Researcher: The target is a DUF7669 domain-containing protein from an unclassified Deinococcus.

Target sequence: MTYRDEILDVVRDLVRDRPTRQFTLAEVIVEMQERGSACKIPTINTYVSSMMCVNAPRHRRKQYADFERVGPGQYRLL

Starting minibinder: MRYFVRIVVFDAPSEETREFFRFVVEQAESSFLELYNIKIDGNVKEFEAETNFYNEEDLKSLYEEWADLYELDVDVEVREL

Backbone model:
């Protein structure tokens, strides 16, 4: 079980009934904490805003096409 | 909370260092950070960061994780103001 897997589970639940499939980083952080996740806020941020975001600034680590950023702190599940 | 932050990048090309420093600024708005008094001198970036989400340890970890995305070796100093 990876932090990426945990975040994907949370995002899928958050957007289940949303036609836009959009969510915010704040929503992910709150829900991860409510579920008792061991994932720290800086790590959740780094995953959602960079590693799991297809249009995040390029870097040298793996970059997954899980989300697309549509505004500051706002994302869409792809 | 308001923090002083200093990031020193070691043994990296100037262009890569600048890309990382730009990333730090670009990601701030999405990361619950408001940056002030930003100064860059070569491989050293200093600024003040205001946030309600991070304690000192978390903020240091954040920038260390971001540096790792760029495979950069850094020193991060965070001090509460």
């Amino acid at each position: 079980m990876t932090y990426r897997d945990e975040i994907l589970d949370v995002v899928r639940d958050l957007v289940r009934d949303r036609p836009t499939r959009q969510f915010t980083l704040a929503e992910v952080i709150v829900e991860m904490q409510e579920r008792g996740s061991a994932c720290k806020i800086p790590t959740i941020n780094t995953y959602v805003s960079s590693m799991m975001c297809v249009n995040a600034p390029r870097h040298r680590r793996k970059q997954y096409a899980d989300f697309e950023r549509v505004g500051p702190g706002q994302y869409r599940l792809l | 909370m308001r923090y002083f932050v200093r990031i020193v990048v070691f043994d990296a090309p100037s262009e890569e260092t600048r890309e990382f420093f730009r990333f730090v600024v670009e990601q701030a708005e999405s990361s619950f950070l408001e940056l002030y008094n930003i100064k860059i001198d070569g491989n050293v970036k200093e600024f003040e960061a205001e946030t309600n989400f991070y304690n000192e340890e978390d903020l240091k970890s954040l920038y260390e994780e971001w540096a790792d995305l760029y495979e950069l070796d850094v020193d991060v100093e965070v001090r509460e103001l």

All structures and binding changes here are computed predictions, not laboratory measurements.

In the first trial, is p.Ser30Asp + p.Trp66Gln predicted to strengthen or weaken binding?

Modeller: It is predicted to weaken it, so the starting design stays. Binder Asp30 keeps serine's hydrogen bond to the target's Gly73 backbone, adding a salt bridge to its Arg69 and a hydrogen bond to its Tyr75. But binder Gln66 loses tryptophan's packing and hydrogen bond with target Thr46, which probably outweighs those gains.

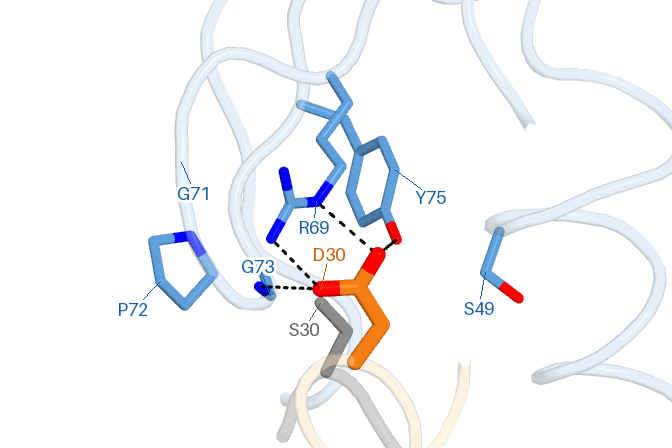
The p.Ser30Asp swap, old side chain gray and new orange, with target residues including Arg69, Gly73 and Tyr75 in blue. Each close-up shows one of several predicted models, with close polar atoms joined by dashes; a bond that most other predictions lack is treated as absent in the text.

Researcher: Does p.Glu16Ala + p.Glu29Ile + p.Phe32Leu + p.Glu71Gly hurt binding?

Modeller: Yes, predicted binding suffers, and the swaps are dropped. Removing the acids at binder positions 16 and 71 breaks salt bridges to target Arg60 and Arg61, respectively. Binder Leu32 no longer reaches target Ile29, while binder position 29 still rests against target Pro72. Lost charge pairing and thinner packing may both contribute.

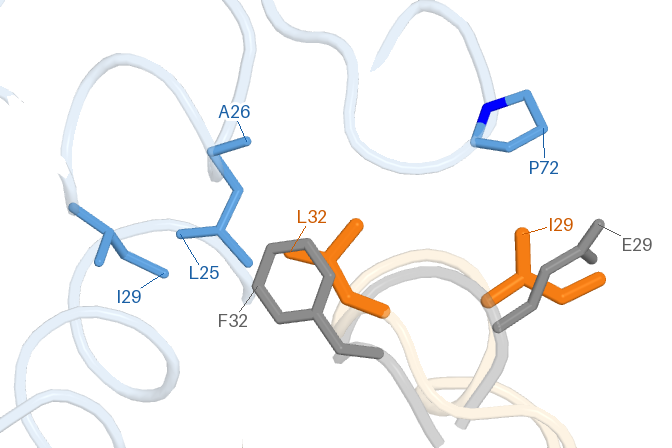
The p.Phe32Leu and p.Glu29Ile swaps with target Leu25, Ala26, Ile29 and Pro72.

Researcher: True or false: p.Ser30Asp + p.Asp41Glu + p.Tyr54His + p.Tyr70Phe makes a weaker binder.

Modeller: False, it is predicted to be stronger and becomes the best design so far. Binder Asp30 again pairs with target Arg69, this time with the binder's Trp66 intact. That may offset binder His54 giving up most of tyrosine's contact with target Ile41, Pro42 and Asn45. Binder Phe70 stays against target His59 but lacks the hydroxyl that bonds to the target's Arg58 backbone. Binder position 41 has no lasting target contact either way.

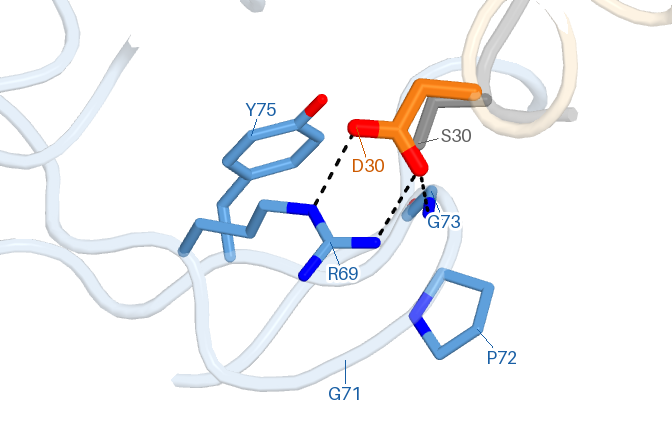
The p.Ser30Asp swap beside target Arg69, Gly73 and Tyr75.

Researcher: Does the p.Ser61Ile + p.Leu69Trp variant bind less or more avidly than the best design so far?

Modeller: Less avidly, by prediction, so it is set aside. Binder Leu69 nestles among target Thr46, Met51, His59 and Arg61, with backbone hydrogen bonds to target Arg60 and Arg61. Tryptophan reaches toward target Lys62 and Gln63 and loses those bonds, suggesting that its bulk displaces the backbone. Binder position 61 touches target Pro42 with either side chain.

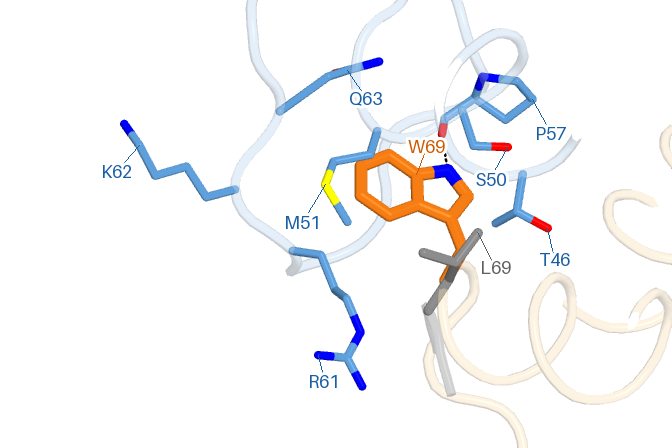
The p.Leu69Trp swap among target Thr46, Met51, Arg61, Lys62 and Gln63.

Researcher: Rate p.Phe23Ala + p.Asp58Phe as positive, negative or null for affinity.

Modeller: Strongly negative in the prediction, and neither is kept. Beforehand, binder Phe23 lies against target Pro57 and binder Asp58 against target Pro42. The variant cannot be placed reliably, so its contacts are unknown. Uncovering one proline or crowding the other could be responsible.

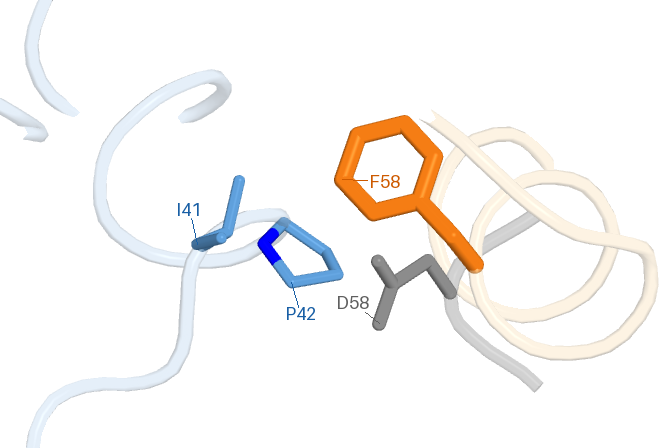
The p.Asp58Phe swap with target Ile41 and Pro42.

Researcher: What about p.Asp30Gln + p.Glu65Thr? Worth it?

Modeller: Probably not; binding is predicted to fall sharply, and both are discarded. Binder Gln30 hydrogen-bonds to target Gly71, Gly73 and Tyr75 but, being neutral, forfeits the salt bridge to target Arg69. Binder Thr65 touches target Thr46 without glutamate's hydrogen bonds to it and to target Thr43. The new bonds apparently cannot repay the combined losses.

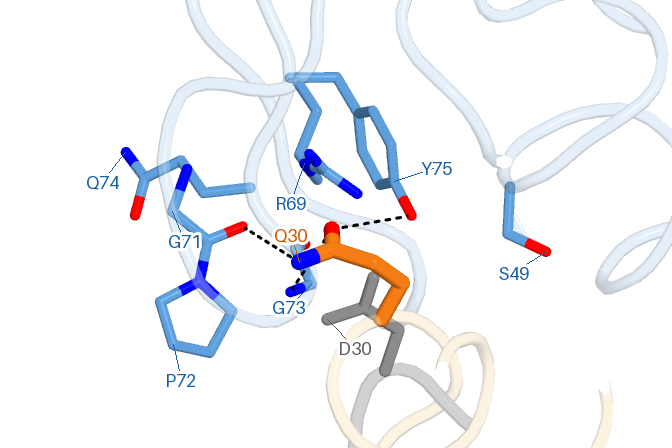
The p.Asp30Gln swap beside target Arg69, Gly71, Gly73 and Tyr75.

Researcher: Is p.Glu16Asp + p.Asp58Gly predicted to strengthen or weaken binding?

Modeller: It is predicted to strengthen it greatly, making this the best design so far. Binder Asp16 keeps the salt bridge to target Arg60 with less packing, and binder Gly58 now only grazes target Pro42. Elsewhere, binder Asp30 gains a hydrogen bond to target Tyr75. Removing a charge beside a nonpolar proline might help, but the contacts do not explain so large a gain.

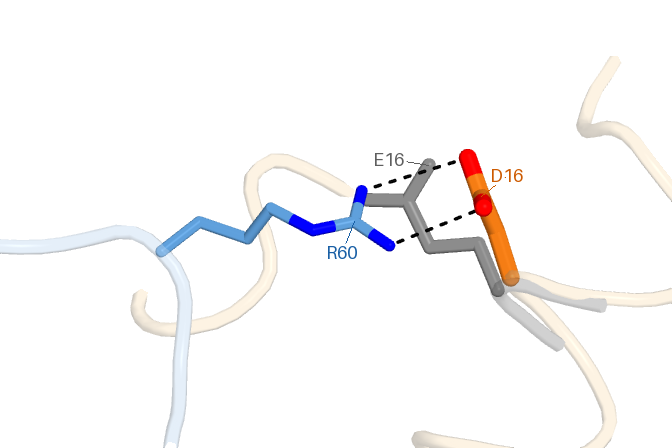
The p.Glu16Asp swap with target Arg60.

Researcher: Does p.Glu19Asp + p.Asp68Lys hurt binding?

Modeller: Yes, modelled binding weakens, so neither carries forward. The shorter binder Asp19 loses glutamate's salt bridge to target Arg60. Binder Lys68 loses the salt bridge and backbone hydrogen bond to target Arg61, and brings a like charge near it. These arginines seem to favor acids that can reach them.

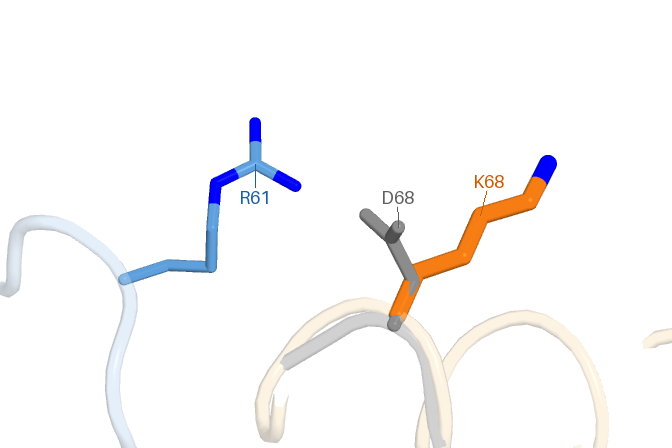
The p.Asp68Lys swap with target Arg61.

Researcher: True or false: p.Glu19Ala + p.Phe23Val + p.Gln27Asn + p.Phe70Leu makes a weaker binder.

Modeller: True, it is predicted to be much weaker and is dropped. No trustworthy arrangement of the complex emerges. The swaps remove an acid paired with target Arg60 and the rings against target Pro57 and His59, and shorten the amide that bonds to target Ser49 and Ser50. Any of these could matter.

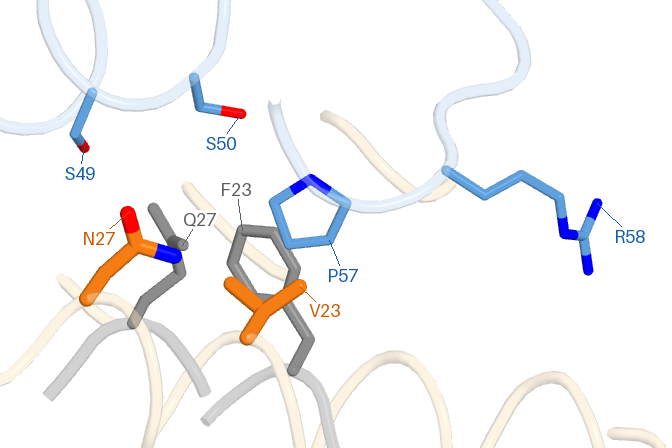
The p.Gln27Asn and p.Phe23Val swaps with target Ser49, Ser50 and Pro57.

Researcher: Would p.Phe23Asn + p.Asp68Tyr bind less or more avidly than the best design so far?

Modeller: Far less avidly, as computed, so it is not kept. Binder Asn23 scarcely meets target Pro57, where phenylalanine offers a broad nonpolar face. Binder Tyr68 lies against target Arg61 and retains the backbone hydrogen bond, but cannot form aspartate's salt bridge. Both losses plausibly count.

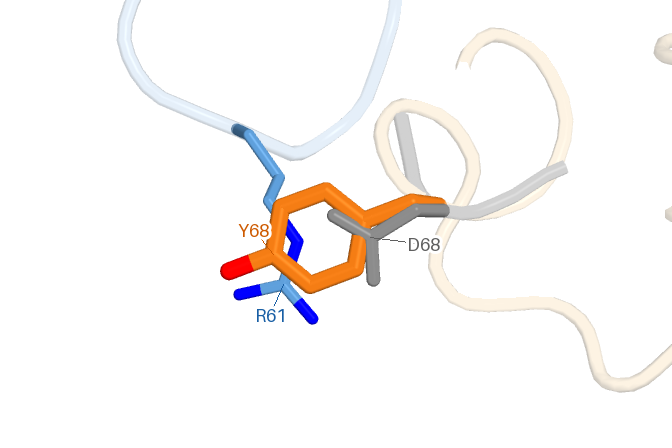
The p.Asp68Tyr swap with target Arg61.

Researcher: Is p.Gln27Asp + p.Phe53Gln positive, negative or null for affinity?

Modeller: Very negative, the prediction says, and both are rejected. The variant's position on the target is uncertain. Binder Gln27 hydrogen-bonds to target Ser49 and Ser50, whereas aspartate is shorter and its charged side chain cannot donate such bonds. Binder Phe53 covers target Ala26 and Ile29, a nonpolar patch that may suit glutamine less.

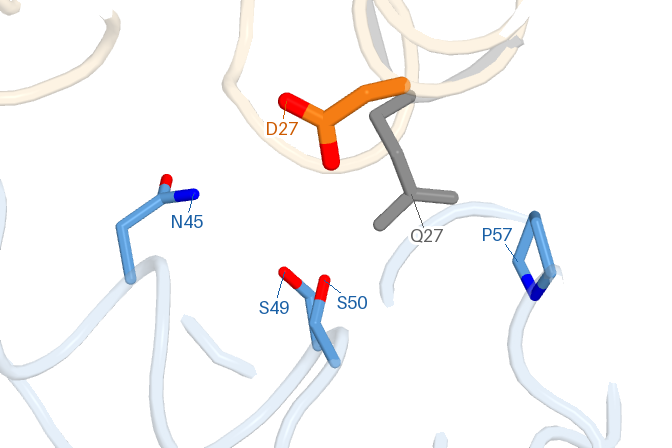
The p.Gln27Asp swap, laid onto the earlier design's pose, with target Ser49, Ser50 and Pro57.

Researcher: Is p.Leu62Tyr + p.Phe70Trp worth making?

Modeller: Probably not; a steep fall in binding is predicted, and the best design so far stands. Binder Leu62 fits against target Pro42 and Asn45, and binder Phe70 against target His59. The larger replacements may overfill those spaces, though without a dependable model of this complex that remains a guess.

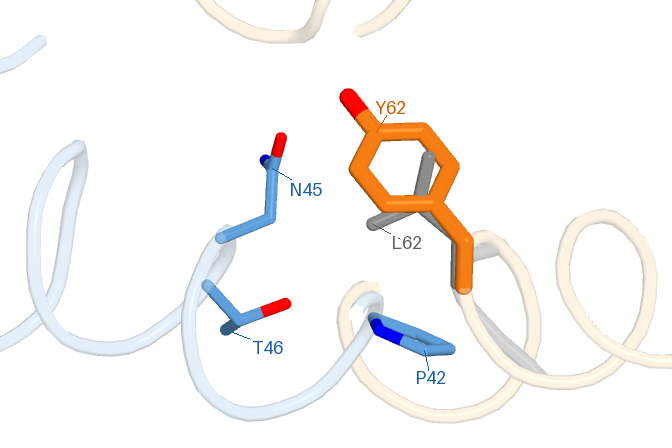
The p.Leu62Tyr swap, laid onto the earlier design's pose, with target Pro42, Asn45 and Thr46.

Researcher: Should p.Asp30Glu + p.Asp68Leu + p.Phe70Lys strengthen or weaken binding?

Modeller: It is predicted to weaken it greatly and is discarded. The new contacts cannot be read with confidence. Lengthening binder Asp30 could disturb its fit with target Arg69, Gly73 and Tyr75. Binder Leu68 has no charge to offer target Arg61, and binder Lys70 replaces the ring on target His59 with a positive charge near an already basic loop.

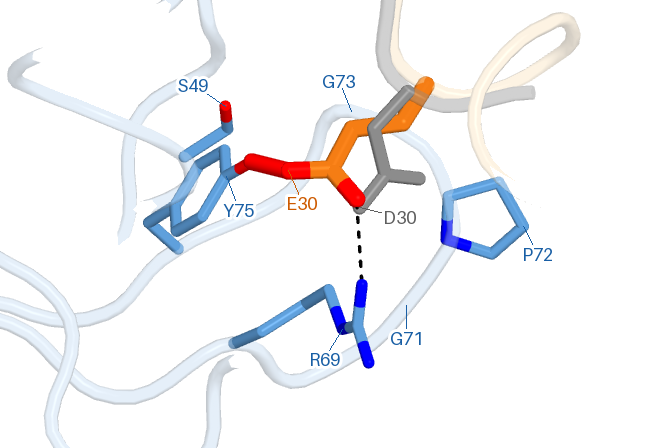
The p.Asp30Glu swap with target Arg69, Gly73 and Tyr75.

Researcher: Does p.Glu65Gln + p.Trp66Ser hurt binding?

Modeller: Yes, it is expected to, so both are dropped. Binder Gln65 keeps a hydrogen bond to target Thr43 but not Thr46, and binder Ser66 loses tryptophan's hold on target Thr46. Binder Gln27 also loses its bonds to target Ser49 and Ser50, so the tryptophan may help support the neighboring interface.

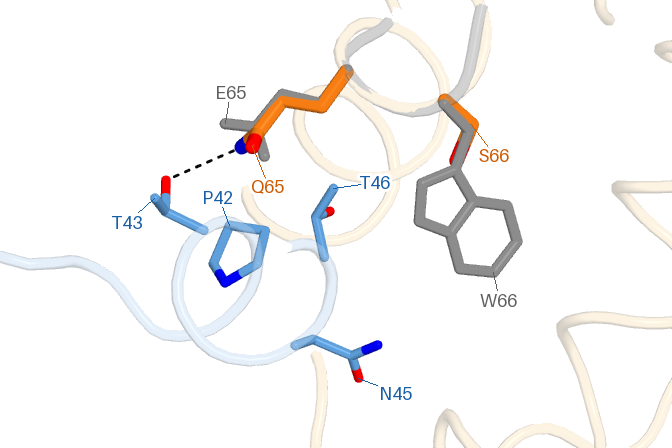
The p.Glu65Gln and p.Trp66Ser swaps with target Thr43 and Thr46.

Researcher: True or false: p.Glu26Ala + p.Ser61Glu + p.Glu65Leu makes a weaker binder.

Modeller: False; predicted binding strengthens, and this becomes the best design so far. Binder Glu61 stays against target Pro42 and adds a salt bridge to target Lys40. Binder Leu65 trades hydrogen bonds to target Thr43 and Thr46 for nonpolar contact with that same proline. Binder position 26 only brushes target Pro57, before and after. The charge pair and the packing may both help, but neither is tested alone.

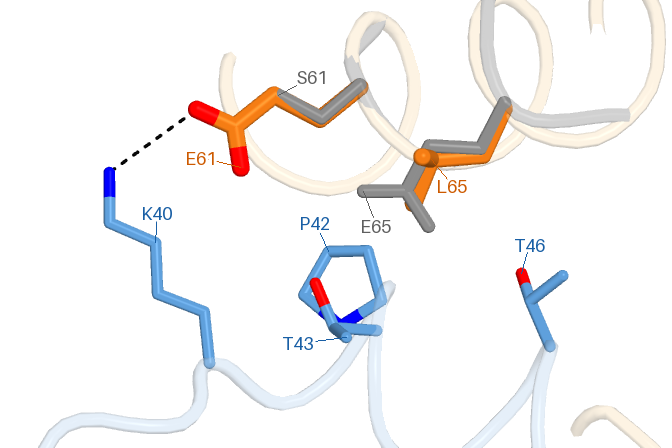
The p.Glu65Leu and p.Ser61Glu swaps with target Lys40, Pro42, Thr43 and Thr46.

Researcher: Does p.Ser31Gln + p.His54Gln + p.Leu62Gln bind less or more avidly than the best design so far?

Modeller: Much less avidly in the model, so it is set aside. Binder Gln62 adds hydrogen bonds to target Pro42, Asn45 and Thr46, binder Gln31 gains a bond to target Ser49, and binder Gln54 settles against target Ile41. However, binder Phe32 loses target Leu25 and Ile29, and binder Gln27 loses its bond to the target's Ser49 backbone. Burying amides means stripping away their water, which the new bonds may not repay.

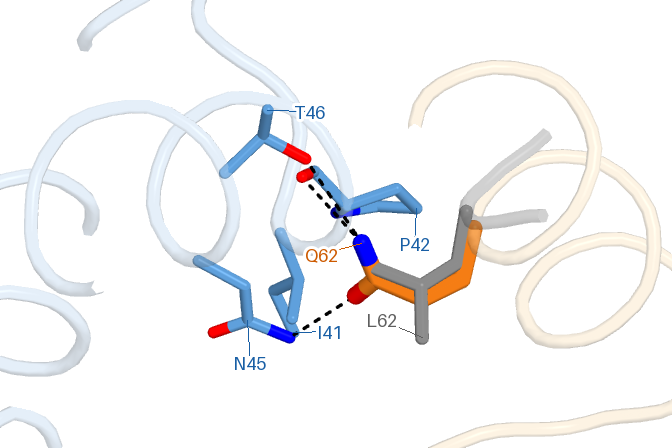
The p.Leu62Gln swap with target Pro42, Asn45 and Thr46.

Researcher: Rate p.Phe53Val + p.Glu71Leu as positive, negative or null for affinity.

Modeller: Positive, by prediction, giving a new best design so far. Binder Val53 gives up target Ala26 and Ile29 and only skims target Ile41. Binder Leu71 stays against target Arg60 and Arg61 without glutamate's salt bridge, and binder Leu69 loses its packing against that Arg61. Leucine can suit arginine's hydrocarbon stem, but these changes, mostly losses, do not explain the gain.

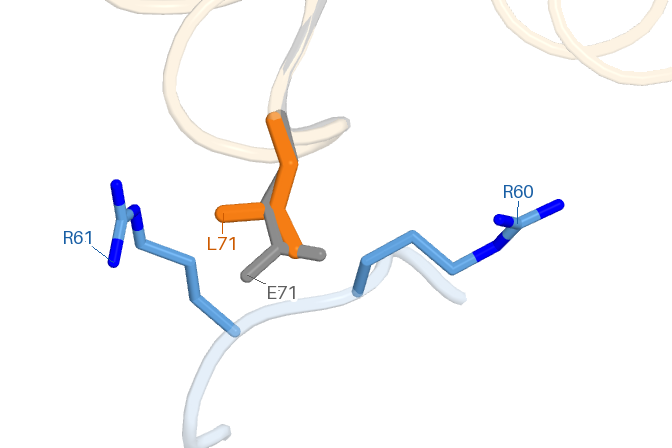
The p.Glu71Leu swap with target Arg60 and Arg61.

Researcher: How about p.Gln27Ile + p.Gly58Val + p.Trp66Ser + p.Leu71His? Worth it?

Modeller: Probably not; predicted binding drops a long way, and none is kept. The model finds no convincing way to seat this variant. Binder Ile27 cannot make glutamine's hydrogen bonds to target Ser49 and Ser50, and binder Ser66 lacks the ring that covers target Thr46. Binder Val58 adds bulk near target Pro42, and binder His71 alters the contact with target Arg60 and Arg61. Their effects cannot be separated.

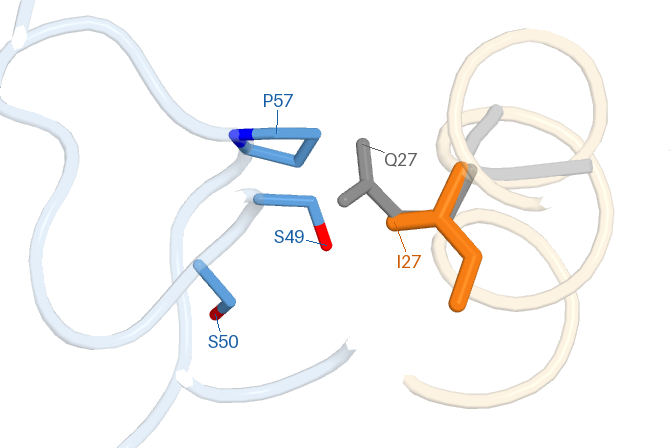
The p.Gln27Ile swap with target Ser49, Ser50 and Pro57.

Researcher: Which design is best overall?

Modeller: The one carrying p.Glu16Asp + p.Glu26Ala + p.Ser30Asp + p.Asp41Glu + p.Phe53Val + p.Tyr54His + p.Asp58Gly + p.Ser61Glu + p.Glu65Leu + p.Tyr70Phe + p.Glu71Leu. It is predicted to bind far better than the start, with a confidently modelled interface.

Its sequence: MRYFVRIVVFDAPSEDTREFFRFVVAQAEDSFLELYNIKIEGNVKEFEAETNVHNEEGLKELYELWADLFLLDVDVEVREL

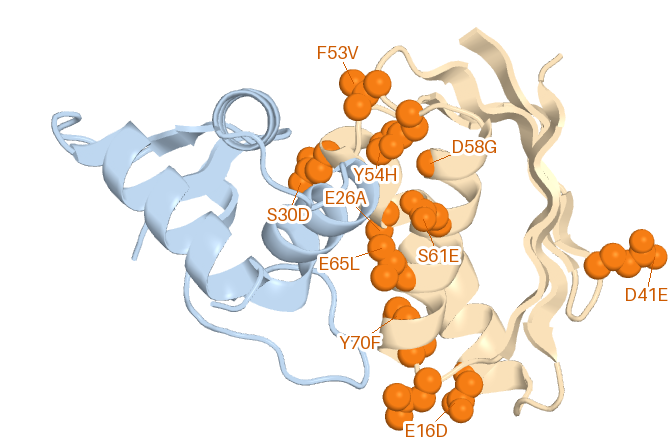
The whole final complex, target pale blue and binder pale orange, with side chains that differ from the start as orange spheres.

Researcher: What does this target want from a binder?

Modeller: The predictions favor acids facing its basic residues: binder Asp16 and Glu19 at target Arg60, binder Asp30 at target Arg69, binder Glu61 at target Lys40, and binder Asp68 at target Arg61. Binder position 71 can do without its acid.

They also favor well-fitted nonpolar side chains. The binder's Phe23, Trp66 and Phe70 cover the target's Pro57, Thr46 and His59, respectively, and binder Phe32 covers the patch around target Leu25. Binder Leu62 and Leu65 meet target Pro42, while binder Leu69 allows backbone pairing with the target's arginine loop. Among polar groups, binder Gln27 appears to have the reach and chemistry for target Ser49 and Ser50.

They disfavor shrinking binder Phe23 or Trp66, replacing binder Gln27, Asp30 or Asp68, putting large rings at binder positions 58, 62 or 69, and adding hydrogen bonds at the expense of packing. Because every trial combines swaps, each of these preferences is an inference.